Researcher: The target is a eukaryotic protein with a lipocalin/cytosolic fatty-acid binding domain: MPKLKPLDVKIDPIRCMGDWYVQRQIPAVSAFEKDVHNGKESYTWDELKEKVTVKYTFNRGSHDAPVTTVYQKGWVKSNAGTEWRVAPWLGFFYLPFSLPYYIIDIDTNDYSYMTAAGPSIKGNWLYVMTREKVVEESKIQKMLEVVEKNGFDLSQVATVPHKQD

The starting design is a 72-residue minibinder: MSEEERKKAKKMIKEIEEIYDELADVISDIEVFELWMELMTKSEASGESLPEILEELKKKLKQFAREFKKRR

Predicted structure:
Amino acid sequence: MPKLKPLDVKIDPIRCMGDWYVQRQIPAVSAFEKDVHNGKESYTWDELKEKVTVKYTFNRGSHDAPVTTVYQKGWVKSNAGTEWRVAPWLGFFYLPFSLPYYIIDIDTNDYSYMTAAGPSIKGNWLYVMTREKVVEESKIQKMLEVVEKNGFDLSQVATVPHKQD
Amino acid sequence: MSEEERKKAKKMIKEIEEIYDELADVISDIEVFELWMELMTKSEASGESLPEILEELKKKLKQFAREFKKRR
Repeated sequence: MPKLKPLDVKIDPIRCMGDWYVQRQIPAVSAFEKDVHNGKESYTWDELKEKVTVKYTFNRGSHDAPVTTVYQKGWVKSNAGTEWRVAPWLGFFYLPFSLPYYIIDIDTNDYSYMTAAGPSIKGNWLYVMTREKVVEESKIQKMLEVVEKNGFDLSQVATVPHKQD
Repeated sequence: MSEEERKKAKKMIKEIEEIYDELADVISDIEVFELWMELMTKSEASGESLPEILEELKKKLKQFAREFKKRR
């Protein structure tokens, strides 16, 4: 695994707020994120503390399984806005350990897609995300080209199914 | 979360921080984060409360600290 680097482009982290549908992933902890369905990251900006509140939801195993909800607090580390850290958030305070969170690809025009990645014991975790739940496969394949150029083995990348309404 | 559970969790997190700081040279943020996620997986299946999950994290870190000091 080559060493991850955040994208070397200035972005606006405020424009990263809102909902993101996870289309493809490599989980950090396989047992926790086994067979993820409906993965969604919701980012909310806390202006007073200058932090991101992360709400990640998914169903494990099927669309009908109970929803798993994970909260994290994130903060921007780099001037470019592409390197963050995230820590588990417990509602009132966060735990004293954190992971790097790197934005390795992003739509700098409309912020309609982004790819986040970071380290794990087994390699690097990866979330390929879009604003829309349903996107053309060609858009996903173009994003995966960038993922591969960043040194990821695409055979490890899982599809995240989303329940259609 | 009740006020009592909130106070208990805050105290436990401070204790975890102290143990974690002592271990900073020998356990990485990645390792502790993944331990936390494993505990979350087990708690989701068993219905454990936040204080119970934090107690398990604290116990595992204390065990690691004891093993580390024993070898030094």

How does it sit?

Modeller: All structures and binding changes here are computed, not measured. The binder's three helices meet a largely hydrophobic surface. Helix 1 follows the target's loop from Leu90 to Phe97, and helix 3 touches both ends of that stretch. Helix 2 makes the broadest contact, with salt bridges from binder Asp29 to target Arg85 and from binder Glu44 to target Arg60.

Researcher: Binder Lys10 rests against target Phe93. What would you expect from K10R?

Modeller: Expect roughly unchanged binding, so the starting design remains the current lead. Arginine meets the same ring, and either long, positive side chain seems to serve.

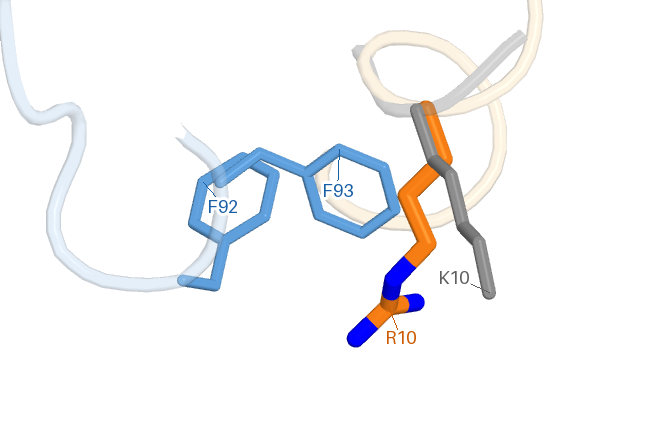
K10R beside target Phe92 and Phe93, with the old side chain gray, the new one orange and target residues blue. Here and below, any dashes link polar atoms that lie close in one sampled model; the description keeps to bonds found in a majority of the models.

Researcher: Binder Ile30 contacts target Leu99, Pro119, Ser120 and Ile121, and binder Thr41 meets target Phe32. Is I30E+T41V likely to reinforce the interaction?

Modeller: Yes, likely reinforced, and this becomes the current lead. Both positions keep their partners. Valine replaces a hydroxyl with a methyl, which may suit the aromatic ring, while glutamate could pack with its stem and leave its charge in water. Neither edit can be credited separately.

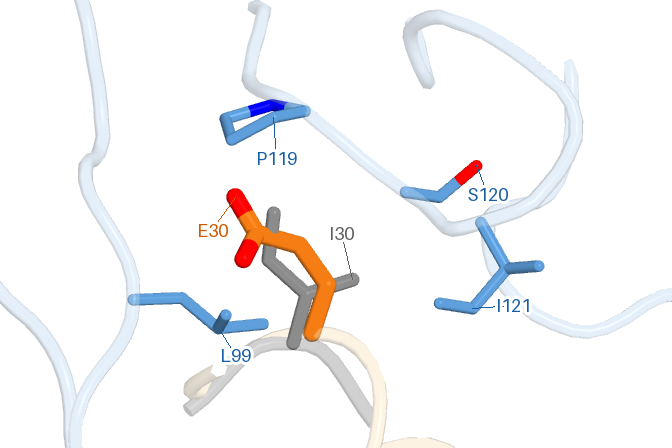
I30E with target Leu99, Pro119, Ser120 and Ile121.

Researcher: Binder Arg6 lies against target Phe92. R6L: keep or toss, binding-wise?

Modeller: Either, as predicted binding is unaffected; the current lead stays. Leucine also reaches target Phe93, but binder Ile13 loses target Leu95. The arginine's charge appears dispensable.

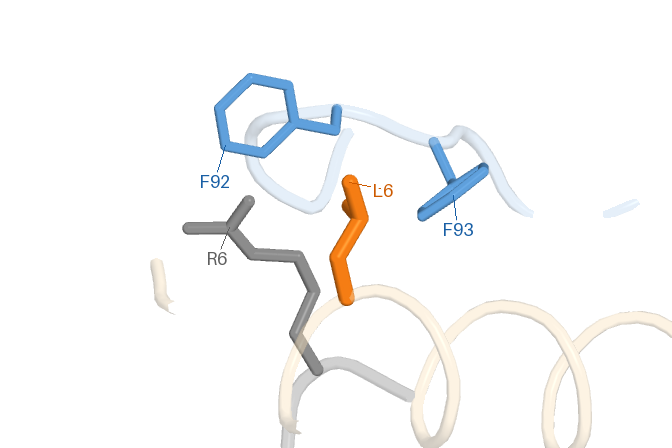
R6L with target Phe92 and Phe93.

Researcher: Binder Ala9 touches target Phe93, and binder Val32 touches target Phe97. Explain what A9I+V32D does to binding.

Modeller: It severely impairs predicted binding and is dropped. The design has no reliable placement, so its contacts cannot be read. Aspartate may be costly to shield from water beside a phenyl ring, or isoleucine may crowd a space that fitted alanine.

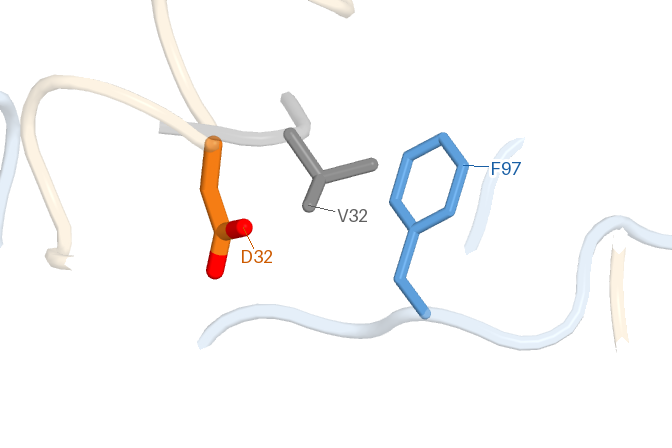
V32D laid onto the earlier design's pose, beside target Phe97.

Researcher: Binder Glu34 meets target Val29 and Ile121, while binder Leu57 only grazes target Phe97. What would you expect from E34F+L57V?

Modeller: Expect much weaker binding, so neither edit stays. How this design would sit is uncertain. The rigid ring might not fit where glutamate does, or the shorter valine might loosen the binder's own helical packing.

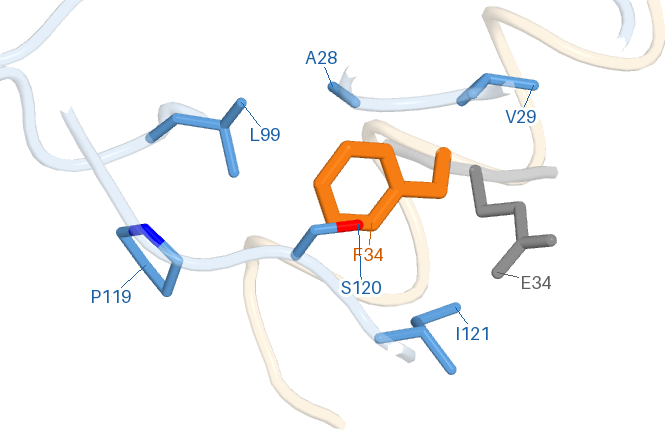
E34F with target Ala28, Val29, Leu99 and Pro119 to Ile121.

Researcher: Binder Ile13 contacts target Phe93 and Leu95, and binder Ile16 contacts target Pro96. Is I13V+I16N likely to strengthen the interaction?

Modeller: No, likely undermined, and the pair is set aside. Valine retains only target Phe93, and asparagine finds no lasting partner. Together they probably leave too little hydrophobic surface against the loop.

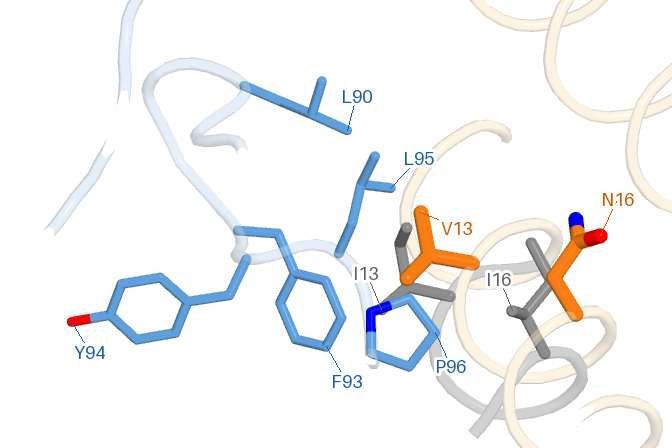
I13V+I16N with target Leu90 and Phe93 to Pro96.

Researcher: Binder Asp29 pairs with target Arg85 and touches target Ser98. Binder Trp36 spans target Pro88, Leu90, Leu95 and Phe97. Keep or toss D29E+W36F?

Modeller: Toss; predicted binding worsens. Glutamate lies against target Phe97 without the salt bridge, and phenylalanine holds only target Leu95. Both edits conserve chemical class, yet aspartate's shorter reach, tryptophan's breadth, or both seem to matter.

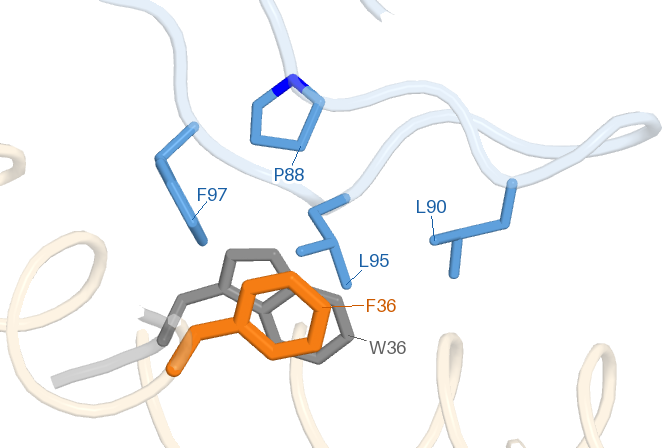
W36F with target Pro88, Leu90, Leu95 and Phe97.

Researcher: Binder Glu30 sits against target Leu99 and Pro119 to Ile121, and binder Leu50 against target Leu90 and Phe93. What does E30A+L50I do?

Modeller: It leaves modelled binding about the same, and the current lead stands. Alanine just brushes target Leu99, Ser120 and Ile121, while isoleucine keeps target Leu90. The lost contacts may be worth little, or new ones, such as binder Met37 with target Val70, may compensate.

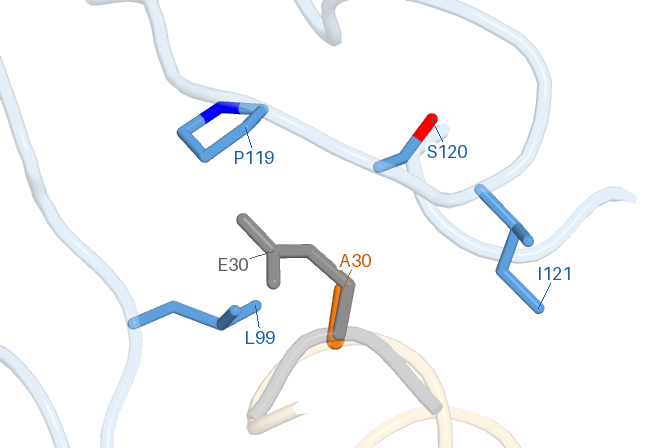
E30A with target Leu99, Pro119, Ser120 and Ile121.

Researcher: What would you expect from E30F, replacing that same glutamate beside target Leu99 and Pro119 to Ile121?

Modeller: Expect weaker binding, so glutamate stays. The ring gains target Pro100 and loses Ser120, which does not clearly explain the decline. Since alanine appears tolerated, awkward bulk is a likelier cause than loss of charge.

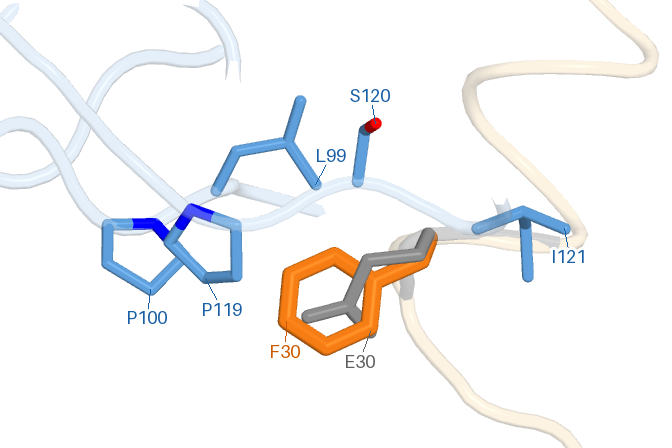
E30F with target Leu99, Pro100 and Pro119 to Ile121.

Researcher: Binder Phe33 rests on target Phe97 and Leu99, near Glu30's patch. Is E30P+F33I likely to reinforce the interaction?

Modeller: No, likely weakened, and both are discarded. Proline keeps only target Leu99. Isoleucine adds target Pro88 and Ser98, but binder Trp36 loses target Phe97. Proline may disturb helix 2, or a branched side chain may fit less well than a flat ring.

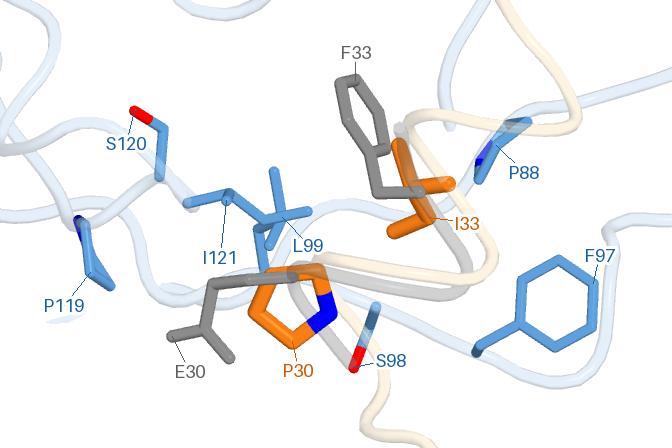
E30P+F33I with target Pro88, Phe97 to Leu99 and Pro119 to Ile121.

Researcher: Binder Arg6 touches target Phe92, and binder Leu50 touches target Leu90 and Phe93. R6Q+L50F: keep or toss?

Modeller: Either; predicted binding hardly moves, so the current lead is retained. Glutamine still meets target Phe92, and phenylalanine meets only target Leu90. Both positions seem to accept varied shapes.

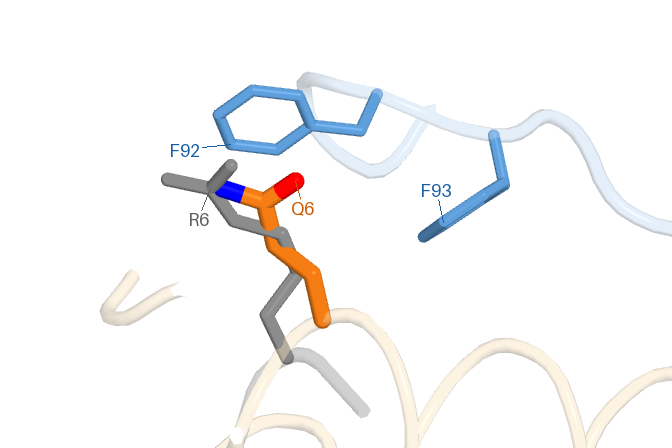
R6Q with target Phe92 and Phe93.

Researcher: Explain what E30Q+F33H does, with binder Glu30 on the target's Leu99 and Pro119 to Ile121, and binder Phe33 on its Phe97 and Leu99.

Modeller: It leaves computed binding essentially unchanged and is not adopted. Both replacements keep the same partners. Glutamine preserves the length and histidine a flat ring, suggesting that shape counts for more here than charge or strict hydrophobicity.

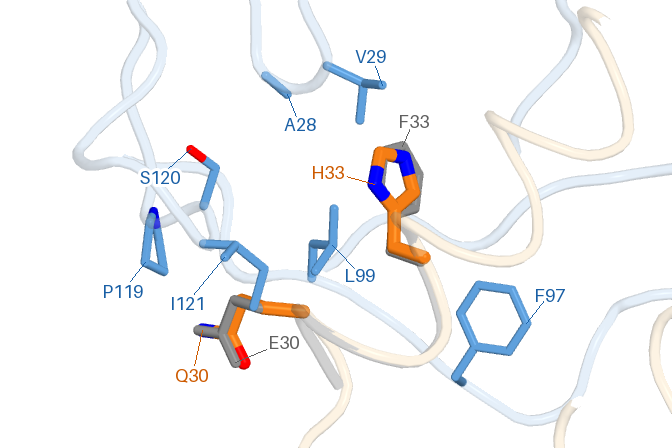
E30Q+F33H with target Ala28, Val29, Phe97, Leu99 and Pro119 to Ile121.

Researcher: Binder Glu44 forms a salt bridge with target Arg60. What would you expect from E44R?

Modeller: Expect weaker binding; the acid stays. The new arginine puts a positive charge near target Arg60, probably turning attraction into repulsion.

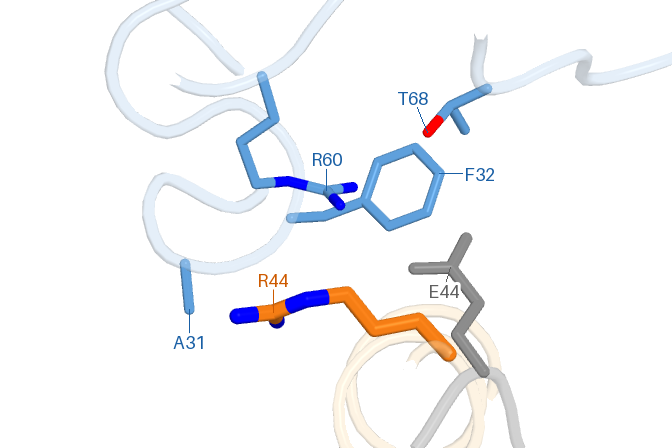
E44R with target Ala31, Phe32, Arg60 and Thr68.

Researcher: Binder Trp36 covers target Pro88, Leu90, Leu95 and Phe97, and binder Leu54 lightly touches those leucines. Is W36Y+L54R likely to reinforce the interaction?

Modeller: No, likely badly undermined, with no dependable bound arrangement, so it is rejected. Tyrosine, like phenylalanine, may cover too little of the patch. Arginine could also bring charge into a hydrophobic region, and the two effects cannot be separated.

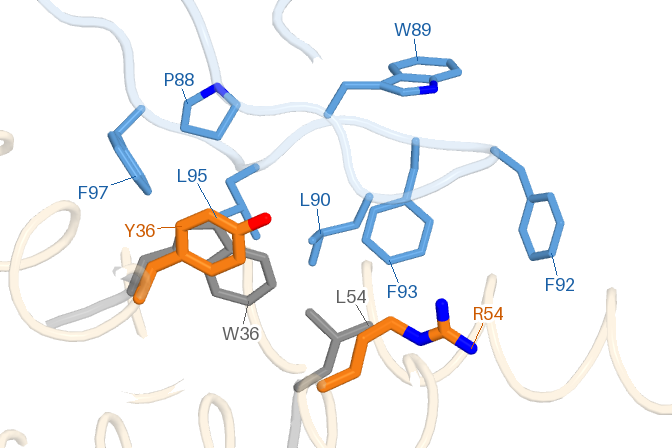
W36Y+L54R with target Pro88 to Leu90, Phe92, Phe93, Leu95 and Phe97.

Researcher: Binder Arg6 meets target Phe92, and binder Val41 meets target Phe32. Keep or toss R6M+V41I?

Modeller: Either, since predicted binding is similar; the current lead continues. Both keep their partners, and isoleucine also reaches target Ala31. Valine may already supply the useful packing there.

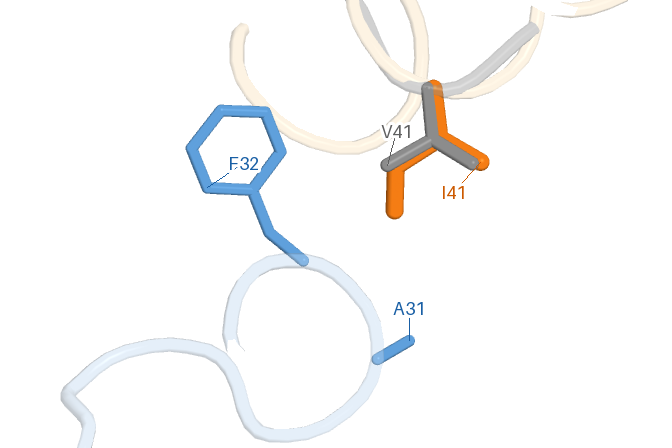
V41I with target Ala31 and Phe32.

Researcher: Binder Tyr20 lies on target Pro96 and Phe97, and binder Glu34 on target Val29 and Ile121. What does Y20F+E34Q do?

Modeller: It leaves predicted binding much as it is and is not carried forward. Phenylalanine retains target Phe97, and glutamine keeps both partners. Neither the hydroxyl nor the negative charge seems essential.

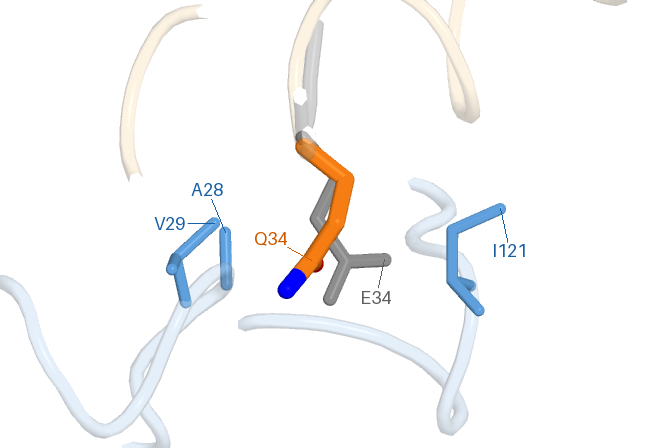
E34Q with target Ala28, Val29 and Ile121.

Researcher: Binder Glu31 touches target Ile121, and binder Val32 touches target Phe97. What would you expect from E31Y+V32F?

Modeller: Expect stronger binding, probably, making this the current lead. The partners are the same, but the rings plausibly offer them more nonpolar surface. Binder Asp29 also gains a hydrogen bond to target Ser98's backbone, although that bond appears in designs with no predicted gain too. Either edit could be responsible.

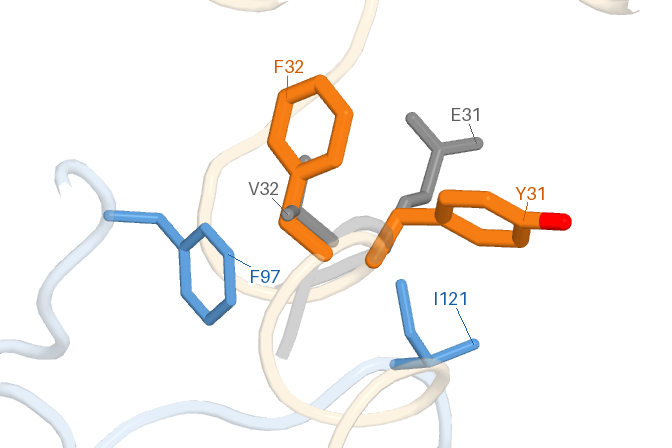
E31Y+V32F with target Phe97 and Ile121.

Researcher: Binder Leu50 now contacts just target Leu90. Is L50I alone likely to reinforce the interaction?

Modeller: No, likely left as is, so leucine stays. Isoleucine only skims target Leu90, suggesting that close packing at this spot contributes little.

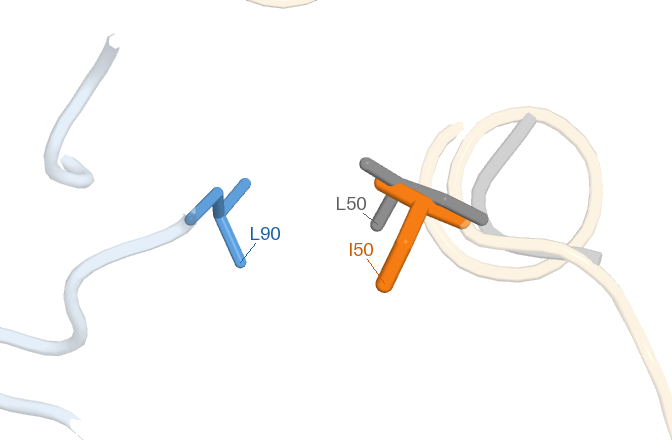
L50I with target Leu90.

Researcher: Binder Glu17 rests against target Pro96. E17Y: keep or toss?

Modeller: Keep; predicted binding improves, and this becomes the current lead. Tyrosine retains target Pro96, adds target Phe93 and Leu95, and hydrogen-bonds to target Tyr94's backbone. A ring with a polar tip probably suits a loop offering both hydrophobic side chains and accessible backbone. As a lone edit, it earns the credit.

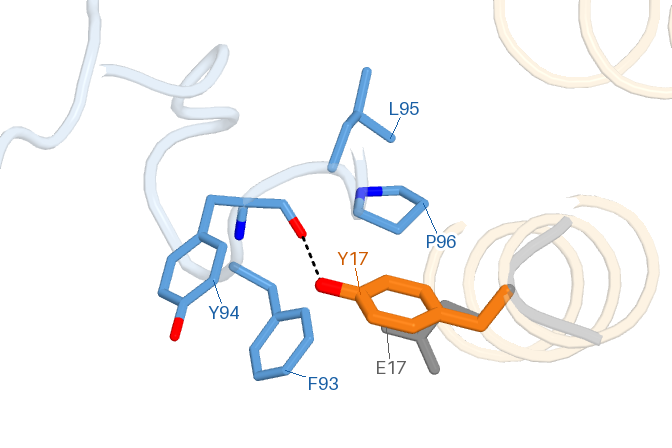
E17Y with target Phe93, Tyr94, Leu95 and Pro96.

Researcher: Which design is best overall?

Modeller: The one carrying E17Y+I30E+E31Y+V32F+T41V, predicted to bind far better than the start, with a confidently modelled interface.

Its sequence is: MSEEERKKAKKMIKEIYEIYDELADVISDEYFFELWMELMVKSEASGESLPEILEELKKKLKQFAREFKKRR

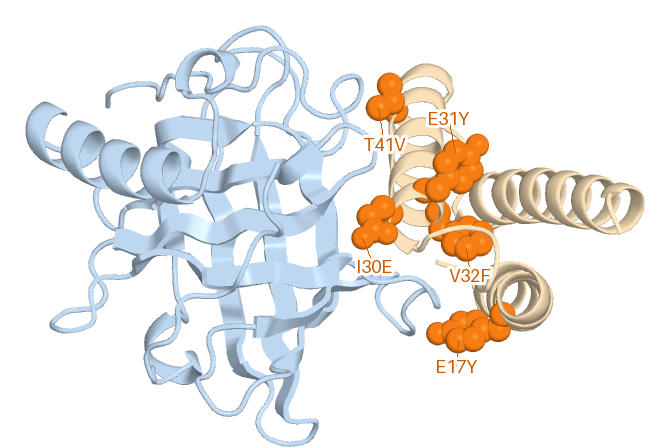
The final complex, with the target pale blue, the binder pale orange and side chains that differ from the start as orange spheres.

Researcher: What does this target want from a binder?

Modeller: The predictions favor broad hydrophobic and aromatic coverage of the target's Leu90 to Phe97 loop. On the binder, that means tyrosine at 17, the clearest single gain, along with Trp36, isoleucines at 13 and 16, and a flat ring at 33. Tyr31 with Phe32, facing target Ile121 and Phe97, is favored as a pair, as is Glu30 with Val41. Acids at binder positions 29 and 44 complement target Arg85 and Arg60, with the firmer evidence at 44. Binder positions 6, 10 and 50 tolerate the alternatives tried.

The predictions argue against phenylalanine at binder position 30 and positive charge at 44. With less certainty, because the edits come in pairs, they also discourage smaller rings at 36, charge at 32 or 54, proline at 30, extra bulk at 9 or 34, a longer acid at 29, and trimming the hydrophobic side chains at 13, 16 or 57.